# Designing a minibinder against a Purpureocillium velvet domain

A tyrosine on a glycine-rich loop is the landmark of this site, with strands bearing more aromatic residues beside it. The target is a velvet domain-containing protein from Purpureocillium, possibly just one domain of it, and the binder is a 63-residue helical miniprotein.

Target sequence: MLVRASYMAADCDTRRSFTHPEAHHQHQLHEPLVTTTATSSTTTINTVNNTNNDDNNNTRSTMPDFQIGVQPPKKVQAGAYLYPPVVAKHSVRHSQSTGDVDYFATAVLLDRRGAVVDGYLEGTKAASRYEVAASGSSGSKAASSSFVFPFADLSIAHAGTFTIRIDVYQFLPGDYAGAELVAQLSTRTVSVVAGETATESPSSDERSLMRKARDAGLPLLPA

Starting binder: MSLEEFYSILKAFESKLSEEELKEFEEITGKVSNLEEFKEKVKGSKLPYSDGIKTAVDFLEQR

Here is the predicted structure of the unmutated complex.
């Protein structure tokens, strides 16, 4: 349950009423700006709302801190492991590094309407953040470091059409303040069917990230 | 992992829990000092299998 986001939608109400009373009249509300994209919550979340087949719908900025680095298959048999595995990626610029914070991510299954589907997603649904090798691009400072949250053993038990939402949380080890939700990332659509499906190949970029993760010792396939 | 880290991770997962789960979770976490004790208490407590508790265990096992 993502706690506060739904309550914050109401927050806009008080202010959205800026409405523009009549003093302005251009009806054409500016509605465009009405935070359709940005949550009305005060939480700063990098949300990727891509439920279409458009693999490149990272709409936000040219500097995404969090993104889906390896997408699940477009089609998979019910009960079969998802391959390619879902892997979220965190790029951290060295000027923003905070060495005391830690992270985890969780995976949640959503239906076509974006509602949580309980009980269908199986496997290890929490992941730590792991550093992967930066390309040896510079002996001095690379502009950023790369980290991954791997979900290597997920499966979906029943047929249907879904997305997987990866929620990323930040916390301070040793601090009892709890965790803060800092990103929500959605995968492309996964069609789950009863029959066998063809094995899908990851893209070259996805294979590169998977190789870096394997070189770091991470389990990207079920044993 | 240190005891301090263990408890901070448990605390971090409270936001993932329902009210009912949270009550049981806090009771158990007050009685344990490591993952093995936590898993034993969960098993003996009749706490229903819930995604929130399993997710916390899954993360702790990766520590």
């Amino acid at each position: 349950m993502l706690v506060r986001a739904s309550y914050m939608a109401a927050d806009c109400d008080t202010r959205r009423s800026f409405t523009h009373p009549e003093a302005h009249h251009q009806h054409q509300l500016h509605e465009p700006l009405v935070t359709t994209t940005a949550t009305s919550s005060t939480t700063t979340i990098n949300t990727v709302n891509n439920t279409n087949n458009d693999d490149n719908n990272n709409t936000r900025s040219t500097m995404p801190d969090f993104q889906i680095g390896v997408q699940p298959p477009k089609k998979v048999q019910a009960g079969a492991y998802l391959y390619p595995p879902v892997v979220a990626k965190h790029s951290v610029r060295h000027s923003q590094s905070t060495g005391d914070v830690d992270y985890f991510a969780t995976a949640v299954l959503l239906d076509r309407r974006g509602a949580v589907v309980d009980g269908y997603l199986e496997g290890t649904k929490a992941a730590s953040r792991y550093e992967v090798a930066a390309s040896g691009s510079s002996g001095s400072k690379a502009a950023s470091s790369s980290f991954v949250f791997p979900f290597a053993d997920l499966s979906i038990a029943h047929a249907g059409t879904f997305t997987i939402r990866i929620d990323v949380y930040q916390f301070l080890p040793g601090d009892y303040a709890g965790a803060e939700l800092v990103a929500q990332l959605s995968t492309r659509t996964v069609s789950v069917v009863a029959g066998e499906t063809a094995t899908e190949s990851p893209s070259s970029d996805e294979r590169s990230l998977m190789r870096k993760a394997r070189d770091a010792g991470l389990p990207l396939l079920p044993a | 992992m240190s005891l301090e880290e263990f408890y901070s991770i448990l605390k971090a997962f409270e936001s993932k829990l329902s009210e009912e789960e949270l009550k049981e979770f806090e009771e158990i976490t007050g009685k344990v000092s490591n993952l093995e004790e936590f898993k034993e208490k969960v098993k003996g407590s009749k706490l229903p299998y819930s995604d929130g508790i399993k997710t916390a265990v899954d993360f702790l096992e990766q520590r």

All structures and binding effects described here are computed, and none is measured.

That tyrosine is target Y176. Binder helix 1 runs from its loop across target F171, F104 and Y169, while helix 4 lies against target residues 124 to 128. Each mutant is made from the template, the best design so far, and all substitutions are in the binder.

## E4A+P48Q

E4, in helix 1, rests against target G174, while loop residue P48 has no steady contact. Predicted affinity for E4A+P48Q is much higher than for the starting design, and this mutant becomes the template.

The binder shifts, and A4 lies along target G174, D175 and Y176. Binder E5 and S8 gain contact with target F171, although helix 4 loses some contacts. A small, neutral residue plausibly suits this acidic loop better than glutamate does. Q48 stays off the interface but could still contribute.

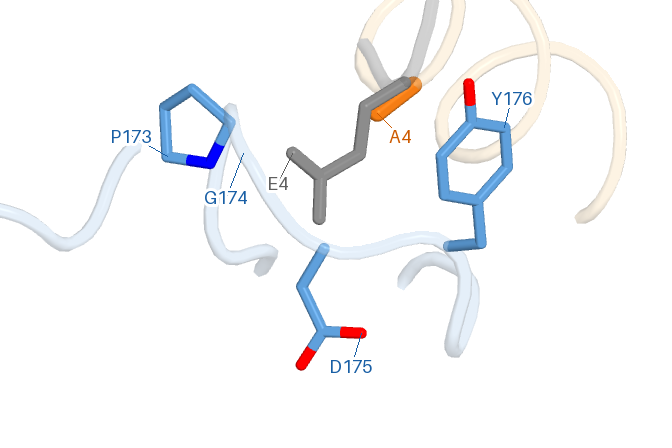
E4A beside target P173 to Y176, with the old side chain gray, the new one orange and target residues blue. Throughout, dashed lines are the polar contacts of just the one model drawn; only those that persist from model to model count as bonds in the text.

## A4E+V42L

A4 sits against target G174 to Y176, and V42, in helix 3, has no lasting contact. A4E+V42L greatly weakens predicted binding, so the template stays.

E4 touches the same residues as alanine, and L42 touches none, so contacts alone do not explain the drop. Placing a negative charge near target D175 may be costly.

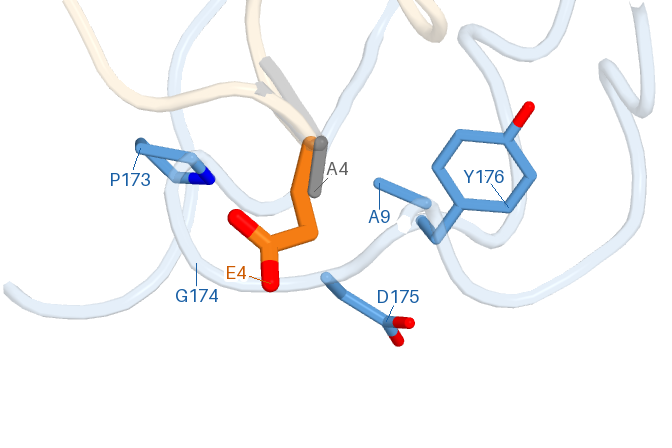
A4E with target A9 and P173 to Y176.

## A4V+S8Q

A4 touches the target's Y176 loop. S8, a turn further along helix 1, lies against target F171 and G178 and hydrogen-bonds to the loop's backbone. Compared with the template, A4V+S8Q is expected to bind far more weakly, and it is dropped.

V4 loses the loop, Q8 keeps only a backbone hydrogen bond to target A179, and binder Y7 leaves target Y176. Larger side chains may hold the helix away, though either substitution could be responsible.

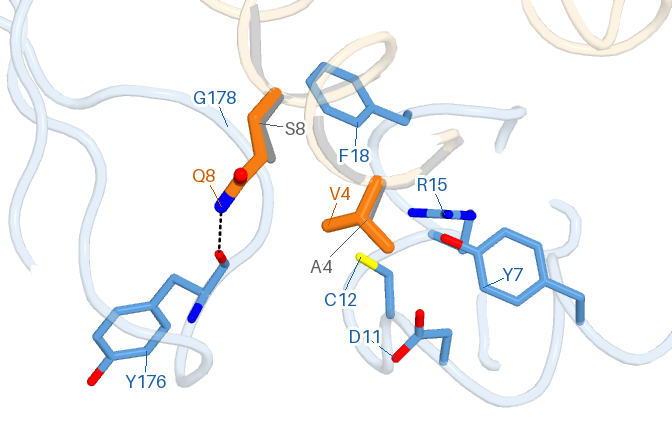
A4V+S8Q with target residues including Y176 and G178.

## K11Y+S15E

Further along helix 1, K11 contacts target G178 and S15 grazes target Y169. The K11Y+S15E mutant probably binds much less strongly, according to the prediction, and is set aside.

E15 hydrogen-bonds to target Y169, but Y11 now lies against target R4, which also pairs with binder E14 and E26. In this shifted pose, binder Y7 loses target Y176 and binder F13 loses target F104. The new polar contacts apparently cannot replace that aromatic packing.

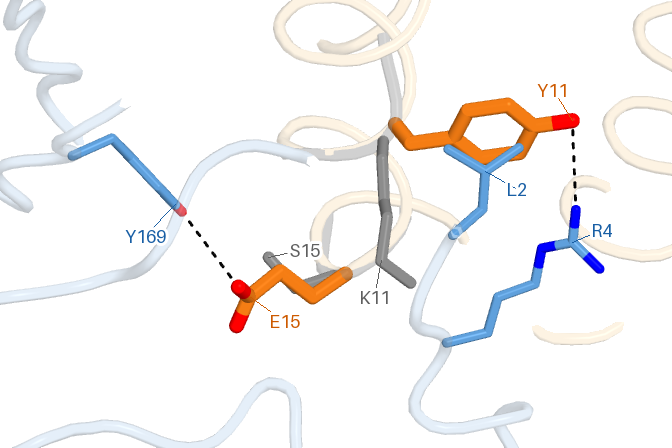
K11Y+S15E with target L2, R4 and Y169.

## E5R+R63Y

E5, in helix 1, contacts target F171 and P173 but sits near the like charge of target D102. The binder's terminal R63 forms a salt bridge with that aspartate and hydrogen-bonds to target S128. Computed affinity for E5R+R63Y is far lower, leaving the template unchanged.

No reliable pose emerges. Reversing the charge at position 5 looks sensible in isolation, but losing the R63 salt bridge may outweigh any benefit.

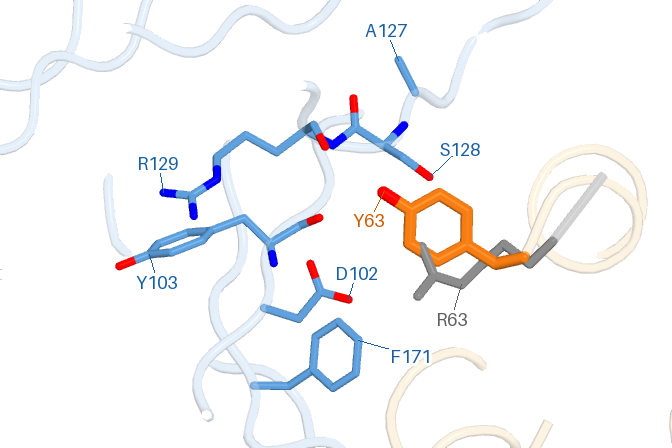
R63Y laid onto the template's pose, with target residues including D102, S128 and F171.

## L3E+A12G

In helix 1, L3 leans on target Y176, and A12 on target F104 and Y169. L3E+A12G improves predicted binding and becomes the template.

E3 keeps the contact with target Y176 and adds a hydrogen bond to it, while the backbone of G12 hydrogen-bonds to target Y169. Tyrosine offers both a ring and a hydroxyl, which a long polar side chain can exploit. Glycine usually destabilizes helices, but here it may allow a closer approach. The two effects cannot be separated.

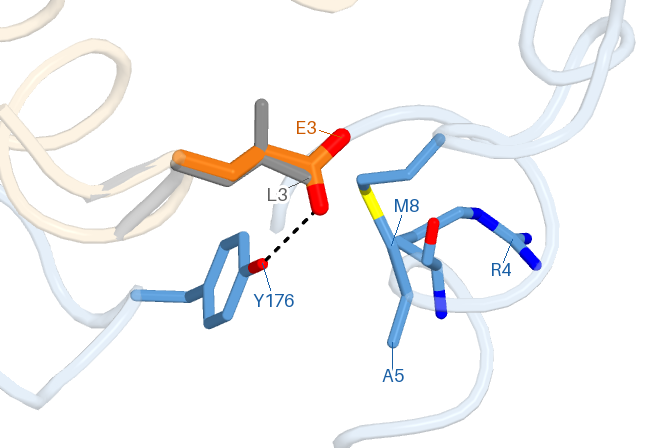
L3E with target R4, A5, M8 and Y176.

## S15H+D58E

S15 now hydrogen-bonds to target Y169, while D58, in helix 4, has no steady partner. S15H+D58E and the template are predicted to bind about equally, so the template is retained.

H15 only brushes target Y169 and L181, and E58 brushes target G123. Binder D51 also loses its salt bridge to target K125. The contacts do not show why these losses cost so little.

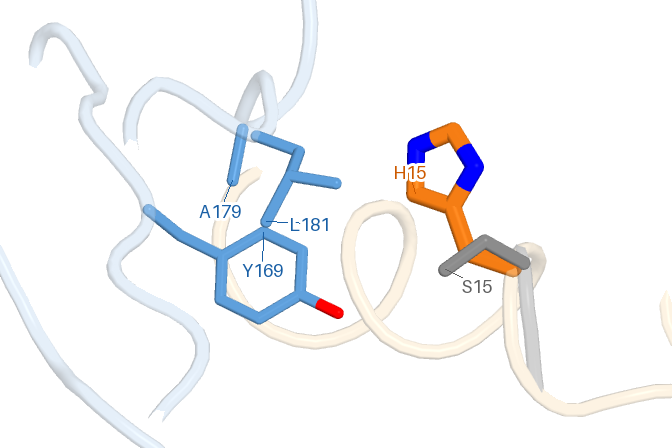
S15H with target Y169, A179 and L181.

## E3Q+S15D

E3 touches and hydrogen-bonds to target Y176, and S15 hydrogen-bonds to target Y169. The E3Q+S15D mutant is expected to bind more strongly, and both substitutions enter the template.

Q3 preserves the contacts of glutamate, so charge seems unnecessary there. D15 keeps the hydrogen bond and also presses against target Y169. Binder K16 gains a hydrogen bond to that tyrosine too, despite nearing target R165. Closer engagement of Y169 is a plausible, though unisolated, cause.

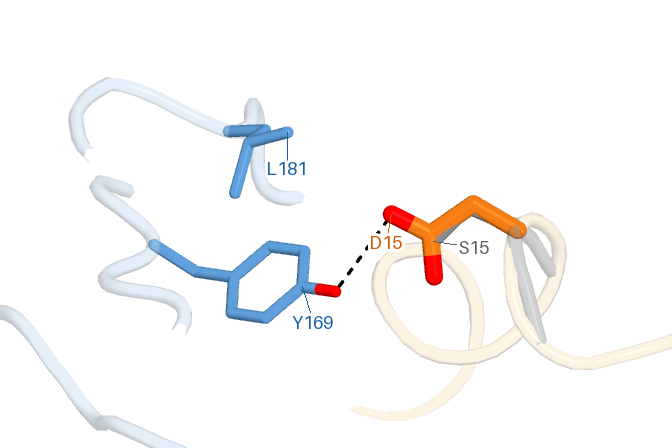
S15D with target Y169 and L181.

## F13M+F59L

F13, in helix 1, covers target F104 and T106. F59, in helix 4, meets the same target phenylalanine and A126 to S128. Modelled affinity for F13M+F59L is much lower, and the template stands.

The mutant has no dependable pose. Both replacements are hydrophobic, which suggests that the size and flat shape of at least one ring matter.

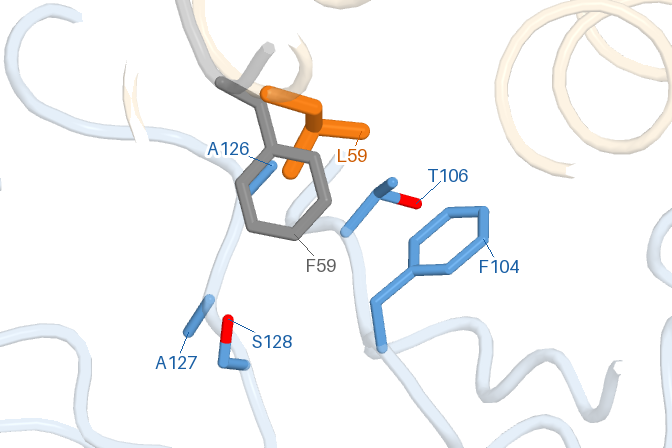
F59L laid onto the template's pose, with target F104, T106 and A126 to S128.

## E5M+F59K

E5 lies against target F171 and P173, and F59 against target F104 and A126 to S128. E5M+F59K sharply weakens computed binding and is not kept.

The binder adopts a different pose in which neither new residue holds a contact. Lysine is probably a poor match for the nonpolar patch, since burying its charge is expensive.

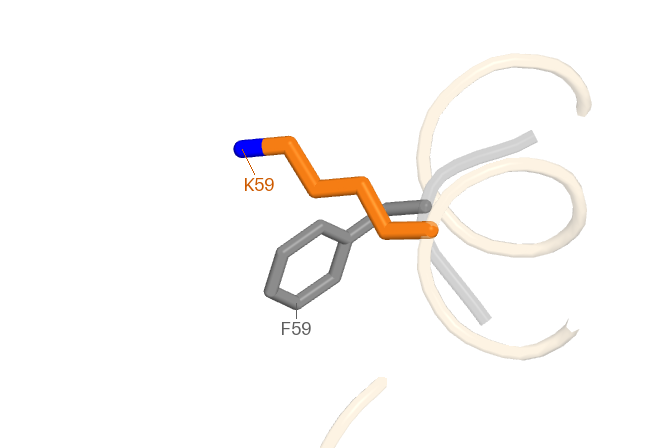
F59K, with the old binder laid onto the new pose.

## E19V+F59E

E19, in helix 2, touches target R16, while F59 occupies the patch beside target F104. Against the template, E19V+F59E is predicted to bind far more weakly and is discarded.

No pose can be assigned with confidence. Negative charge seems no more welcome at position 59 than positive charge, although E19V may share the blame.

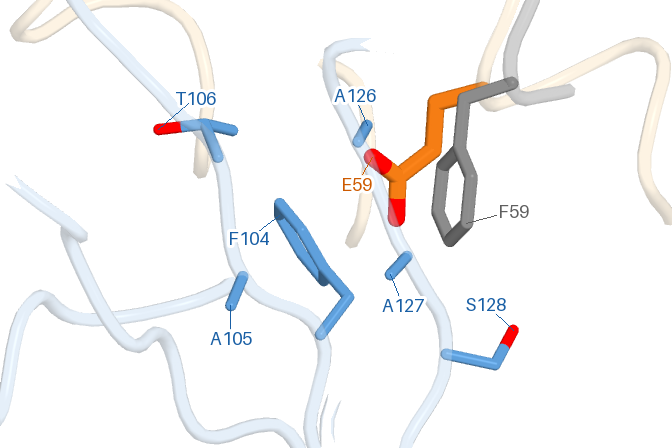
F59E laid onto the template's pose, with target F104 to T106 and A126 to S128.

## F13A+Q62D

F13 rests on target F104 and T106, whereas Q62, in helix 4, only skims target T124. The F13A+Q62D mutant is expected to bind much less strongly, so the template remains.

Again the pose is uncertain. Removing the ring likely leaves a gap over target F104, a more obvious loss than the glutamine's light contact.

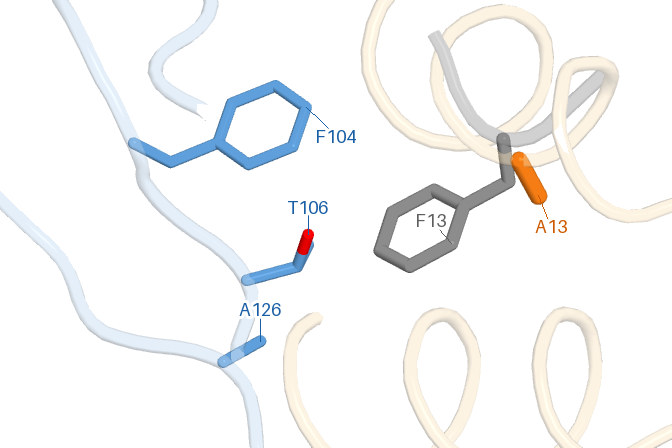
F13A laid onto the template's pose, with target F104, T106 and A126.

## E5N+F59L

E5 contacts target F171 and P173 near D102, and F59 spans target F104 and A126 to S128. Predicted affinity for E5N+F59L is lower, and it is not carried forward.

N5 removes the like-charge pairing and hydrogen-bonds to the backbone of target G174. L59 keeps most of the patch but misses target S128. Binder Q62 gains backbone hydrogen bonds nearby, while binder Q3 and D15 loosen their hold on the target tyrosines. Leucine seems a partial stand-in, at least with F13 present.

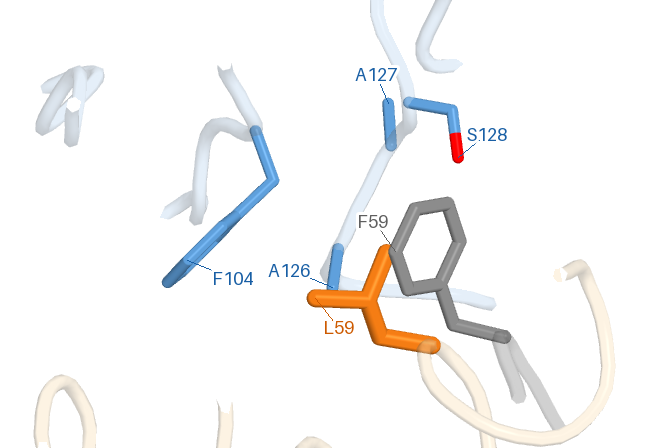
F59L with target F104 and A126 to S128.

## A4E+D15S

A4 touches target G174 and Y176, while D15 touches and hydrogen-bonds to target Y169. A4E+D15S weakens modelled binding, and the template is kept.

E4 again lies beside target D175. S15 retains its hydrogen bond but loses the packing, and binder K16 loses its bond to target Y169. Both substitutions undo parts of earlier gains, so either may contribute.

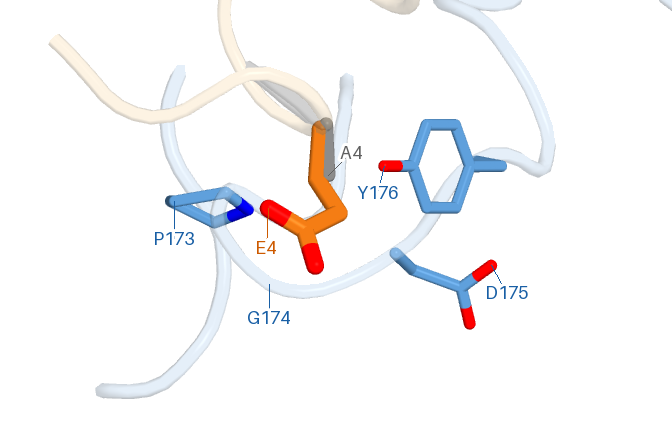
A4E with target P173 to Y176.

## S2D+F13L

S2, just before helix 1, grazes target P173, and F13 covers target F104 and T106. Compared with the template, S2D+F13L is predicted to bind far more weakly and is rejected.

D2 barely reaches target G174. L13 still meets target F104 but trades T106 for Y169, and binder E5 loses its backbone bond to target P173. Leucine may seat the helix differently, though the added charge could also matter.

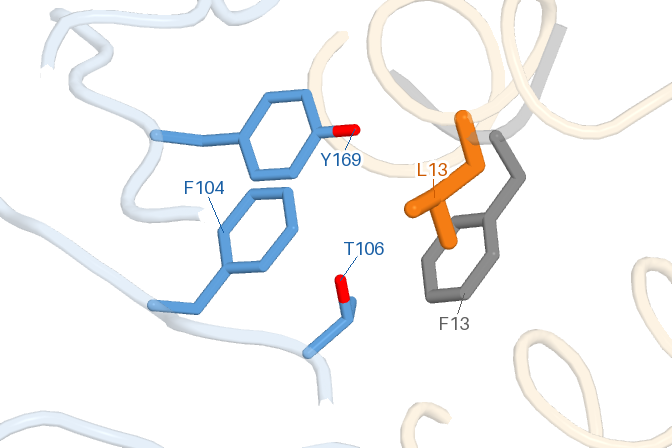
F13L with target F104, T106 and Y169.

## The final design

The best design is the template from E3Q+S15D, which differs from the start by L3Q+E4A+A12G+S15D+P48Q. Its interface is modelled with confidence, and its predicted binding is far stronger than the starting design's.

Final binder: MSQAEFYSILKGFEDKLSEEELKEFEEITGKVSNLEEFKEKVKGSKLQYSDGIKTAVDFLEQR

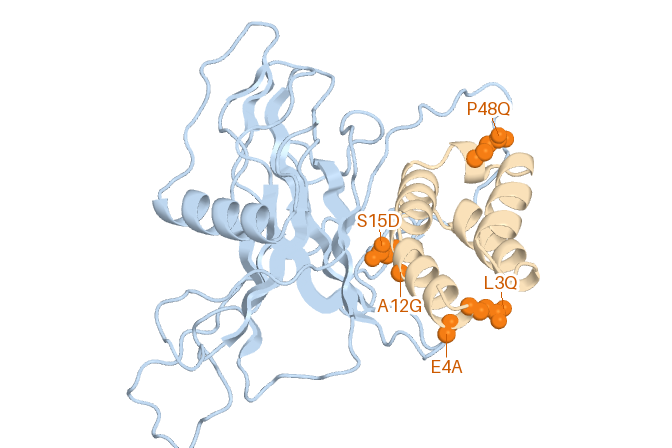
The final complex, with the target pale blue, the binder pale orange and side chains that differ from the start as orange spheres.

## What the target wants

The predictions favor phenylalanines at binder positions 13 and 59, both against target F104. Every mutant replacing either fares worse, although each carries a second substitution.

Along the target's Y176 loop, they favor small residues at binder positions 4 and 8, with Y7 and a hydrogen-bonding Q3 against the tyrosine. Around target Y169, the favored set is binder G12, D15 and K16. Binder K16, D51 and R63 also form salt bridges with target D167, K125 and D102, respectively.

The models argue against glutamate at position 4, added bulk along the loop, charge at position 59, and trading aromatic packing for peripheral polar contacts.